User: The target is the distal tail protein Dit from Eubacteriales.

Target: MGYPAVTINGINMFEKYKAPLTELHSVQPPEPKTFFQDIPGGDGSLDVSTVISGRPTYKRREITMKFHCEHPSNQWTTIMSEILKEFHGKEGKIIFEDDPDYYYLGRMTVSDYERAVKTGKFIITSNAEPYKYELLSSLEPWLWDPFNFIKGLIRNYGNMEVSGTKTLAIPGTERWVIPVFTTTGSVRVEHEGKSYDLKQGKSKIYSIVIKPGNNVLKFSGNGKVSVEYRGGIL

Starting minibinder: SKEYFKELLEFIKENPNDPEKVAAYFAEKGMTADMLADFIPNAGDEEYEDLADEFVEHIVKLGDVEEFLELIKANQ

The predicted pose of the binder on its target:
Amino acid sequence: MGYPAVTINGINMFEKYKAPLTELHSVQPPEPKTFFQDIPGGDGSLDVSTVISGRPTYKRREITMKFHCEHPSNQWTTIMSEILKEFHGKEGKIIFEDDPDYYYLGRMTVSDYERAVKTGKFIITSNAEPYKYELLSSLEPWLWDPFNFIKGLIRNYGNMEVSGTKTLAIPGTERWVIPVFTTTGSVRVEHEGKSYDLKQGKSKIYSIVIKPGNNVLKFSGNGKVSVEYRGGIL
Amino acid sequence: SKEYFKELLEFIKENPNDPEKVAAYFAEKGMTADMLADFIPNAGDEEYEDLADEFVEHIVKLGDVEEFLELIKANQ
Repeated sequence: MGYPAVTINGINMFEKYKAPLTELHSVQPPEPKTFFQDIPGGDGSLDVSTVISGRPTYKRREITMKFHCEHPSNQWTTIMSEILKEFHGKEGKIIFEDDPDYYYLGRMTVSDYERAVKTGKFIITSNAEPYKYELLSSLEPWLWDPFNFIKGLIRNYGNMEVSGTKTLAIPGTERWVIPVFTTTGSVRVEHEGKSYDLKQGKSKIYSIVIKPGNNVLKFSGNGKVSVEYRGGIL
Repeated sequence: SKEYFKELLEFIKENPNDPEKVAAYFAEKGMTADMLADFIPNAGDEEYEDLADEFVEHIVKLGDVEEFLELIKANQ
């Protein structure tokens, strides 16, 4: 059992089913989306793949997980029925033990099993979203170094008090995200030199995008603000 | 909502090669260039992903994509 465990929808496959991976899981990089526009009377075509989005966009990617399962000799059919019930055709939140700060999200298919006297093999594949997502959202504390808690606290943007002014410098991930603001009181936000009033409750401002690199949000007024987003990487 | 984007897509399909009419409709429905930019890469499930791809494909059929985006921005 040299391979990392996997947890699917909160179920540790090794703990519940005694089902370790038989090999390293396979996660291919997602294929970029491309769009082309014909050039009448000219050579080739115009690449407009990023014109609307402003950045590369990606197709979903396939994840393949091959499992080995020990079972009592007369219980294989029952075990496979339980696995099919739990996972087949279901949306999966998939966490690999060797990459525990991120999860993949995608619909799953159970297939290709093999039965011996005391063991069986099955495969779970997932048509997953192109990014893996941070396990912790912007509203949850995230530690960079678990052995140095003080140095490791990167962010905690939930229920922040604004009294006068407050500035956040948010390091973005590869995934571009428009944050959701949850606001009480009288608060404004400034981003890239432009200011906006924050509505009571939840709101989005589509021109405010958390991008790779440093993202500065300056709050002013009196109230409380949560900045909710979920980062992701390829 | 998905119904909102489907309604917009049907209008594009019904008005091929008429980017000014589509841009005016987008303005009427409150669709901005920033909202399109967000929708295209962030369609989370398969059905939204297909819808986003259809949006791009039919916008490309309207004509010059950058000119269309400028029409949307001009109406904001």

Expert: All structures and outcomes here come from computational predictions of the interface, not from measurements.

User: What do the binder substitutions D38I and E66Q do?

Expert: D38 in helix 3 rests against target I178 and Y206, while E66 in helix 5 grazes target V51. The mutant is strongly disfavored by the calculation. It has no reliable placement, so contacts cannot explain the loss.

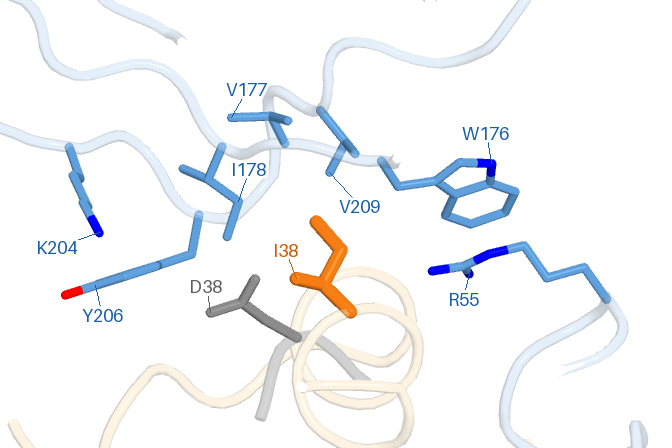
D38I beside target I178 and Y206, with the old side chain gray, the new one orange and target residues blue. In every panel, a dashed line is a polar contact in that particular model; only those that persist from model to model count as bonds in the text.

User: What about A37G, E57M and D64E?

Expert: A37 touches target S53, E57 meets target F35, and loop residue D64 brushes target Q37. A large loss is predicted, with no clear binding mode. Glycine may loosen helix 3, though its effect is not isolated.

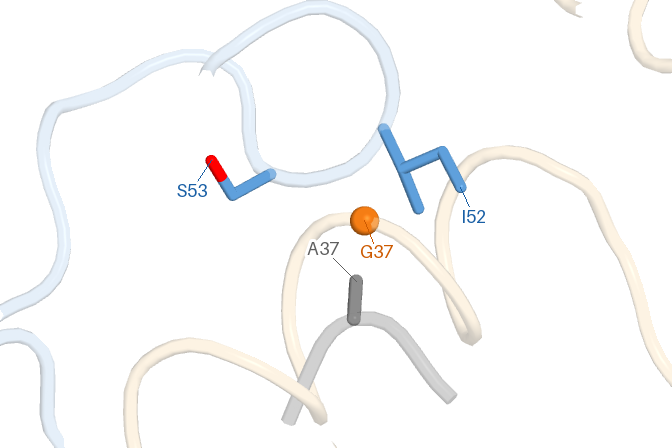
A37G near target I52 and S53.

User: And A37F with E49R?

Expert: A37 sits against target S53, and E49 in helix 4 forms salt bridges with target K33 and R60. The pair is predicted to destabilize the complex greatly. Docking becomes uncertain, perhaps because arginine faces positive charges or phenylalanine lacks room.

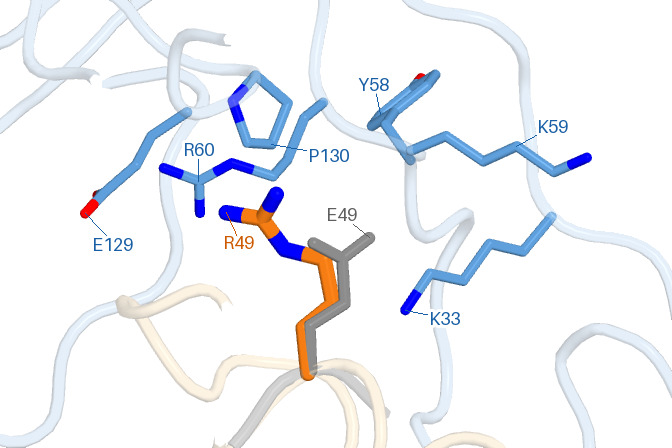
E49R overlaid on the reference pose, near target K33 and R60.

User: How do V56M and E67K fare?

Expert: V56 in helix 4 contacts target F35 and I52, while E67 has no consistent partner. This mutant is predicted to boost binding and replaces the starting design as the reference. M56 keeps both contacts, and its flexible side chain may fit this hydrophobic patch better. Binder L36 now reaches target I52, although binder E49 loses target K33.

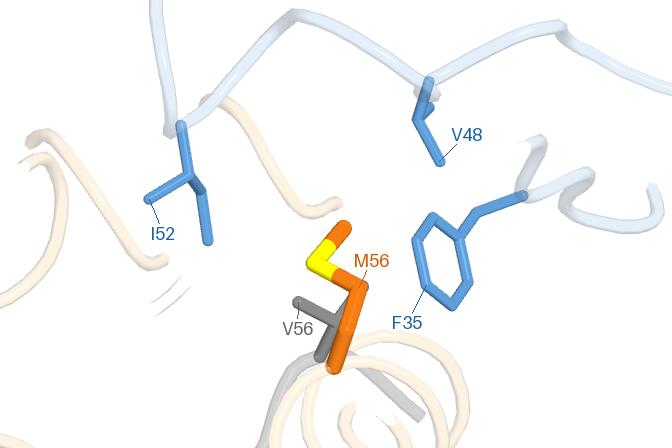
V56M beside target F35, V48 and I52.

User: What happens with G44Y, D45E and V65T?

Expert: In helix 3, G44 skims target R60 and E129, and D45 skims the same arginine. V65 in helix 5 lies against target V48, V51 and I52. The combination is predicted to be beneficial and becomes the reference. Y44 meets target E129 and P130 and makes a backbone hydrogen bond to target R60. T65 keeps valine's contacts and adds a hydrogen bond to target Q37, while E45 stays marginal. Either Y44 or T65 could account for the gain.

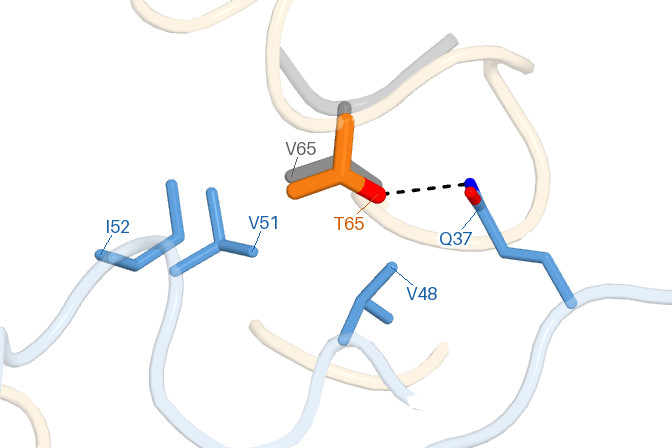
V65T among target Q37, V48, V51 and I52.

User: What about D38L, E49F and E66K?

Expert: D38 touches target I178 and Y206, E49 pairs with target R60, and E66 meets target V51. These substitutions are predicted to diminish binding sharply. L38 trades target Y206 for W176, F49 lies against target R60 and P130, and K66 keeps its partner. The new nonpolar contacts probably fail to repay the lost salt bridge and reduced packing along helix 3.

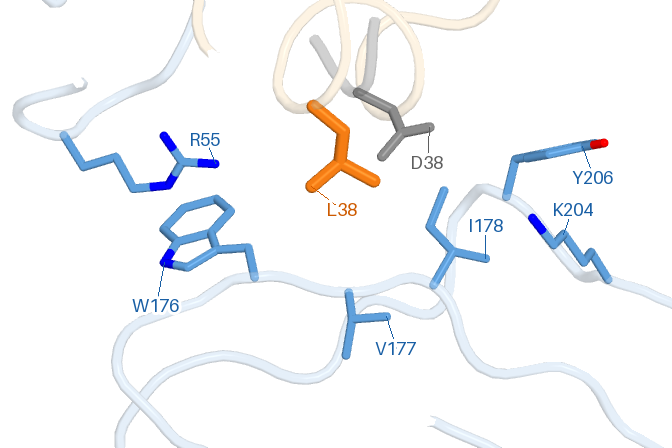
D38L near target W176, I178 and Y206.

User: And Y44I, V60I and T65V?

Expert: Y44 contacts target R60, E129 and P130, while V60's backbone and T65 both hydrogen-bond to target Q37. The calculation disfavors this mutant. I44 retains its partners and I60 adds target F35 and V48, but V65 lacks the hydroxyl that bonds to target Q37, a plausible cause.

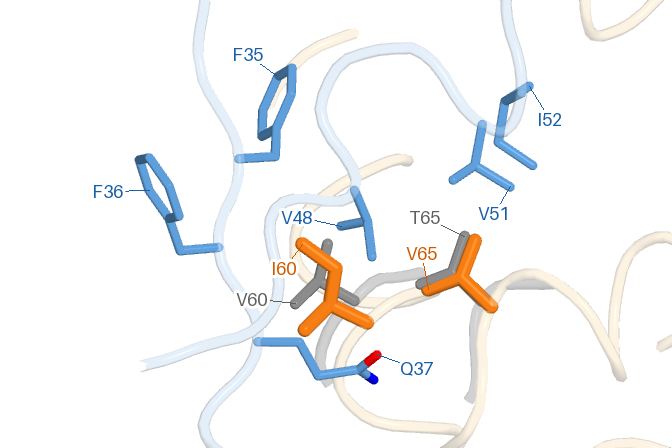
T65V and V60I around target F35, Q37 and V48.

User: What do D34I and L36Y do?

Expert: In helix 3, D34 lies against target Y206 and S207, and L36 against target I52. The pair is predicted to be highly deleterious. No dependable arrangement emerges, leaving the cause unresolved.

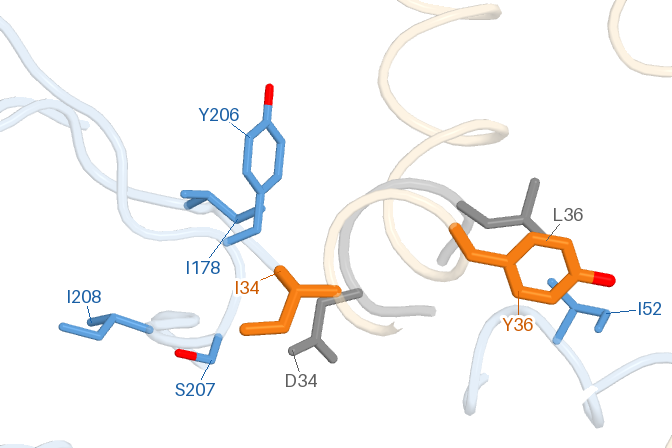
D34I and L36Y overlaid on the reference pose, near target I52, Y206 and S207.

User: How about M56A alone?

Expert: M56 spans target F35 and I52. Alanine is predicted to destabilize the complex. It reaches only target F35, and binder T65 and L69 lose target V48 and I52, respectively. This suggests that methionine supports packing across the patch.

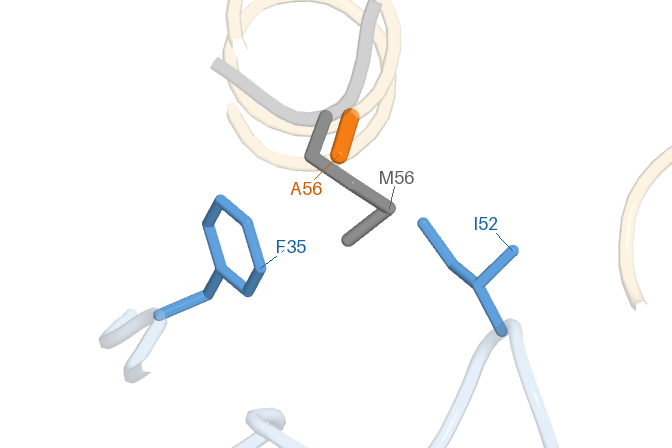
M56A beside target F35 and I52.

User: And L36I with V60I?

Expert: L36 touches target I52, and V60 in helix 4 touches target Q37. The predicted loss is large, and the binder's position becomes uncertain. Isoleucine branches close to the backbone and may suit helix 3 less than leucine does, but V60I could contribute.

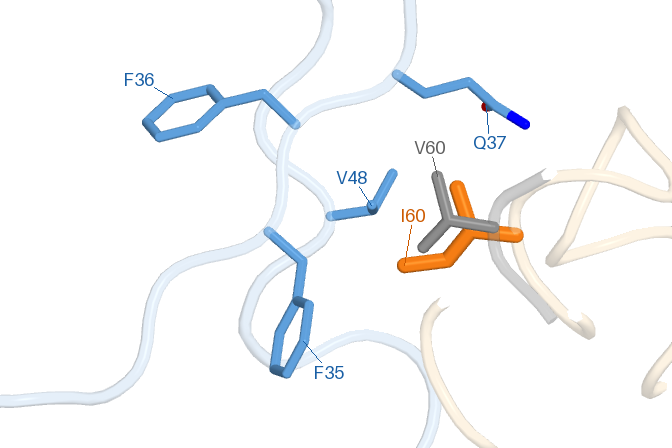
V60I near target F35, Q37 and V48.

User: What about L36F, E49S and E57K?

Expert: L36 meets target I52, E49 bridges to target R60, and E57 grazes target F35. The calculation heavily disfavors the mutant and finds no convincing placement. Serine cannot form the salt bridge, which is one possible reason.

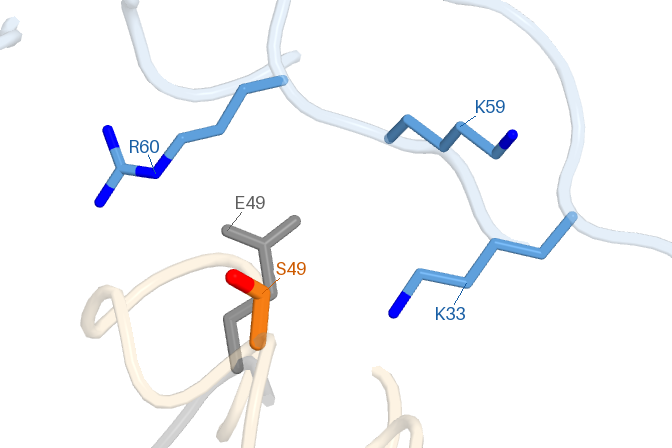
E49S overlaid on the reference pose, near target K33 and R60.

User: How do T65A and L69R fare?

Expert: T65 bonds to target Q37 and touches target V48, V51 and I52, the last two shared with binder L69. Binding is predicted to diminish greatly. A65 bonds to target Q37 only through the backbone and loses target I52, while R69 loses target V51. A smaller side chain and a charged one probably cover this hydrophobic surface poorly.

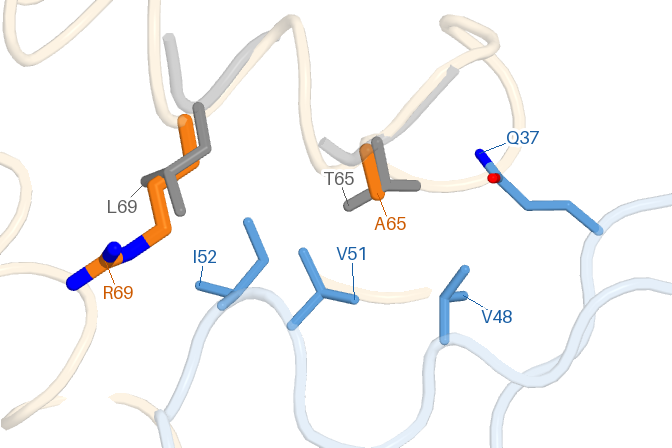
T65A and L69R beside target Q37, V51 and I52.

User: What does M56V do by itself?

Expert: M56 rests on target F35 and I52. Restoring valine is predicted to be strongly deleterious. Both contacts persist, but binder D34 and D38 lose target Y206, suggesting that helix 3 shifts. Since alanine costs less, size alone is no explanation, and valine's branched shape may fit poorly here.

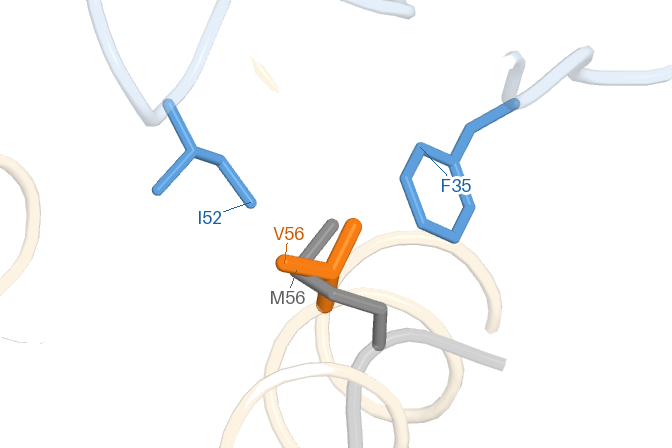
M56V beside target F35 and I52.

User: And P41G?

Expert: P41 in helix 3 contacts target S53, R55 and T57. Glycine is predicted to stabilize the complex greatly, and this mutant becomes the reference. The G41 backbone and binder N42 both hydrogen-bond to target R55, while binder I40 gains target I52 and binder Y44 gains target Y131. Removing proline's rigid ring likely lets this stretch settle against the target.

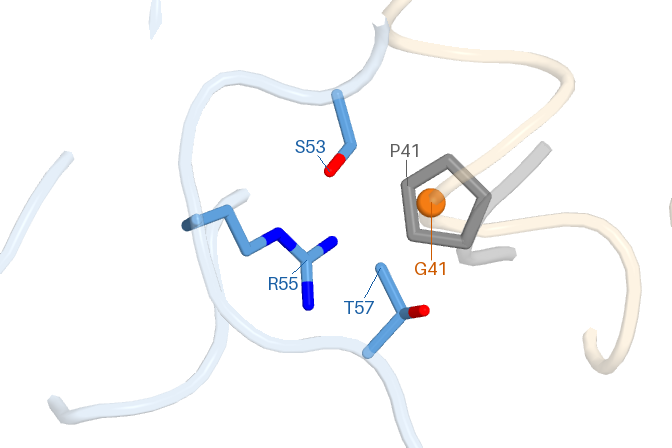
P41G near target S53, R55 and T57.

User: What about M35F, A37Y and E47L?

Expert: M35 touches target Y206, A37 touches target S53, and loop residue E47 sits near the like charge of target E91. A large loss is predicted, with no well-defined complex. The aromatic rings may crowd the interface, outweighing any relief from charge repulsion.

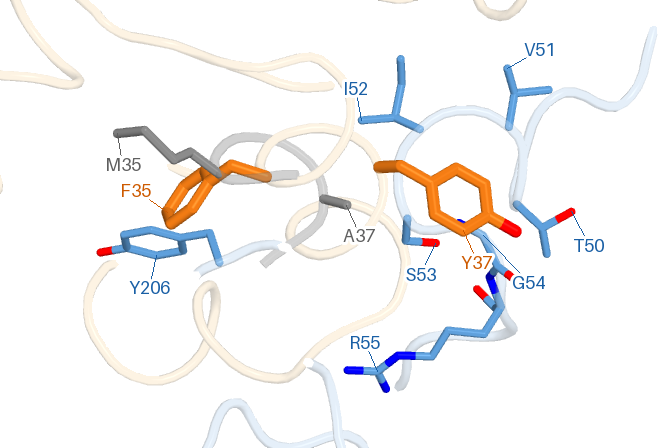
A37Y and M35F overlaid on the reference pose, near target S53 and Y206.

User: How does Y44A fare?

Expert: Y44 lies against target E129, P130 and Y131 and hydrogen-bonds to target R175 and R60. The substitution is predicted to diminish binding. A44 keeps only target E129 and the backbone bond to target R60, and binder E45 loses its salt bridge with target R175. The ring and hydroxyl therefore seem useful.

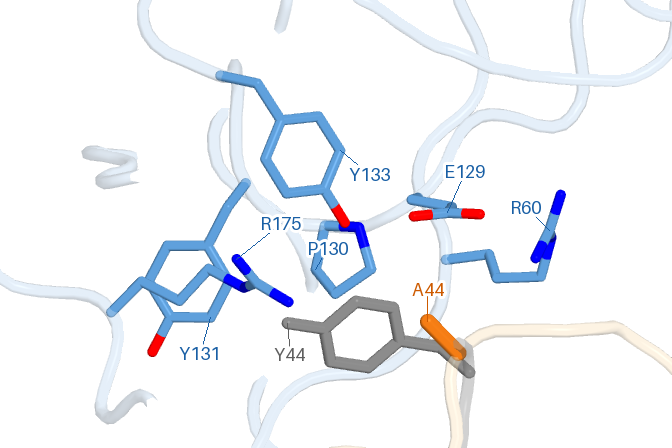
Y44A among target R60, E129, P130, Y131 and R175.

User: And D34Y, N42Q and E49D?

Expert: D34 meets target Y206 and S207, N42 hydrogen-bonds to target R55 and the target W176 backbone, and E49 pairs with target R60. The mutant is predicted to destabilize the complex severely. It has no trustworthy placement, possibly because of the bulkier tyrosine or the altered reach of the two polar side chains.

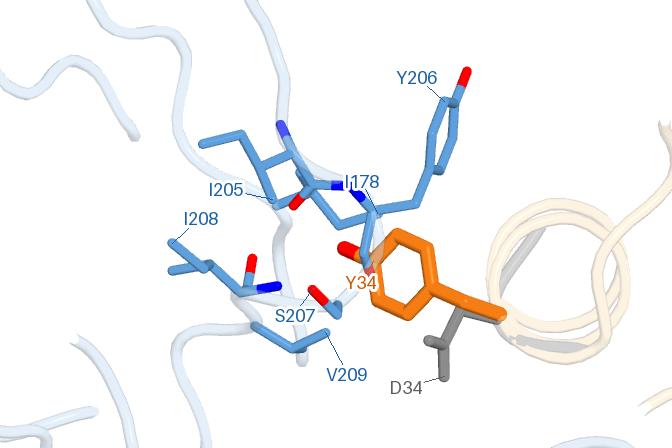
D34Y overlaid on the reference pose, near target Y206 and S207.

User: Which design is best overall, and what does this target want?

Expert: The best design carries P41G, G44Y, D45E, V56M, V65T and E67K, for a large predicted gain over the start.

Final minibinder: SKEYFKELLEFIKENPNDPEKVAAYFAEKGMTADMLADFIGNAYEEEYEDLADEFMEHIVKLGDTEKFLELIKANQ

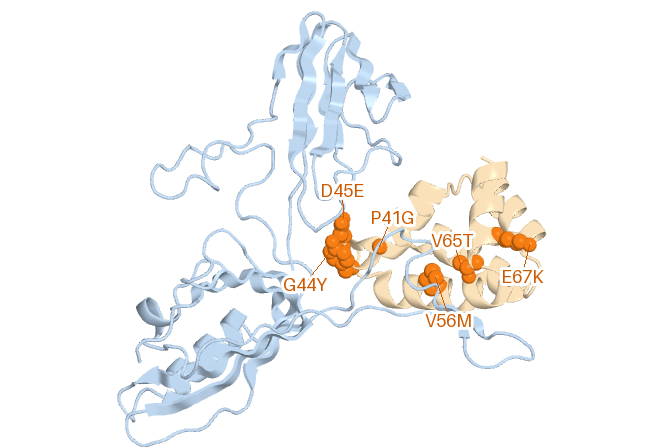
The final complex, with the target pale blue, the binder pale orange and side chains that differ from the start as orange spheres.

The predictions favor a binder that covers target F35, V48, V51 and I52 with mostly nonpolar side chains and places polar partners around them. Single substitutions give the clearest support to three binder residues: glycine over proline at 41 near target R55, tyrosine at 44 against target P130 and Y131, and methionine at 56 across target F35 and I52.

Combined substitutions suggest, less firmly, keeping binder L36 and L69 on the hydrophobic patch, T65 for its bond to target Q37, E49 opposite target R60, and D34 and D38 beside target Y206. The calculation disfavors valine or alanine at binder position 56, along with mutants that put aromatic rings at 34 to 37, hydrophobic residues at 38 or arginine at 69, or that remove the negative charge at 49.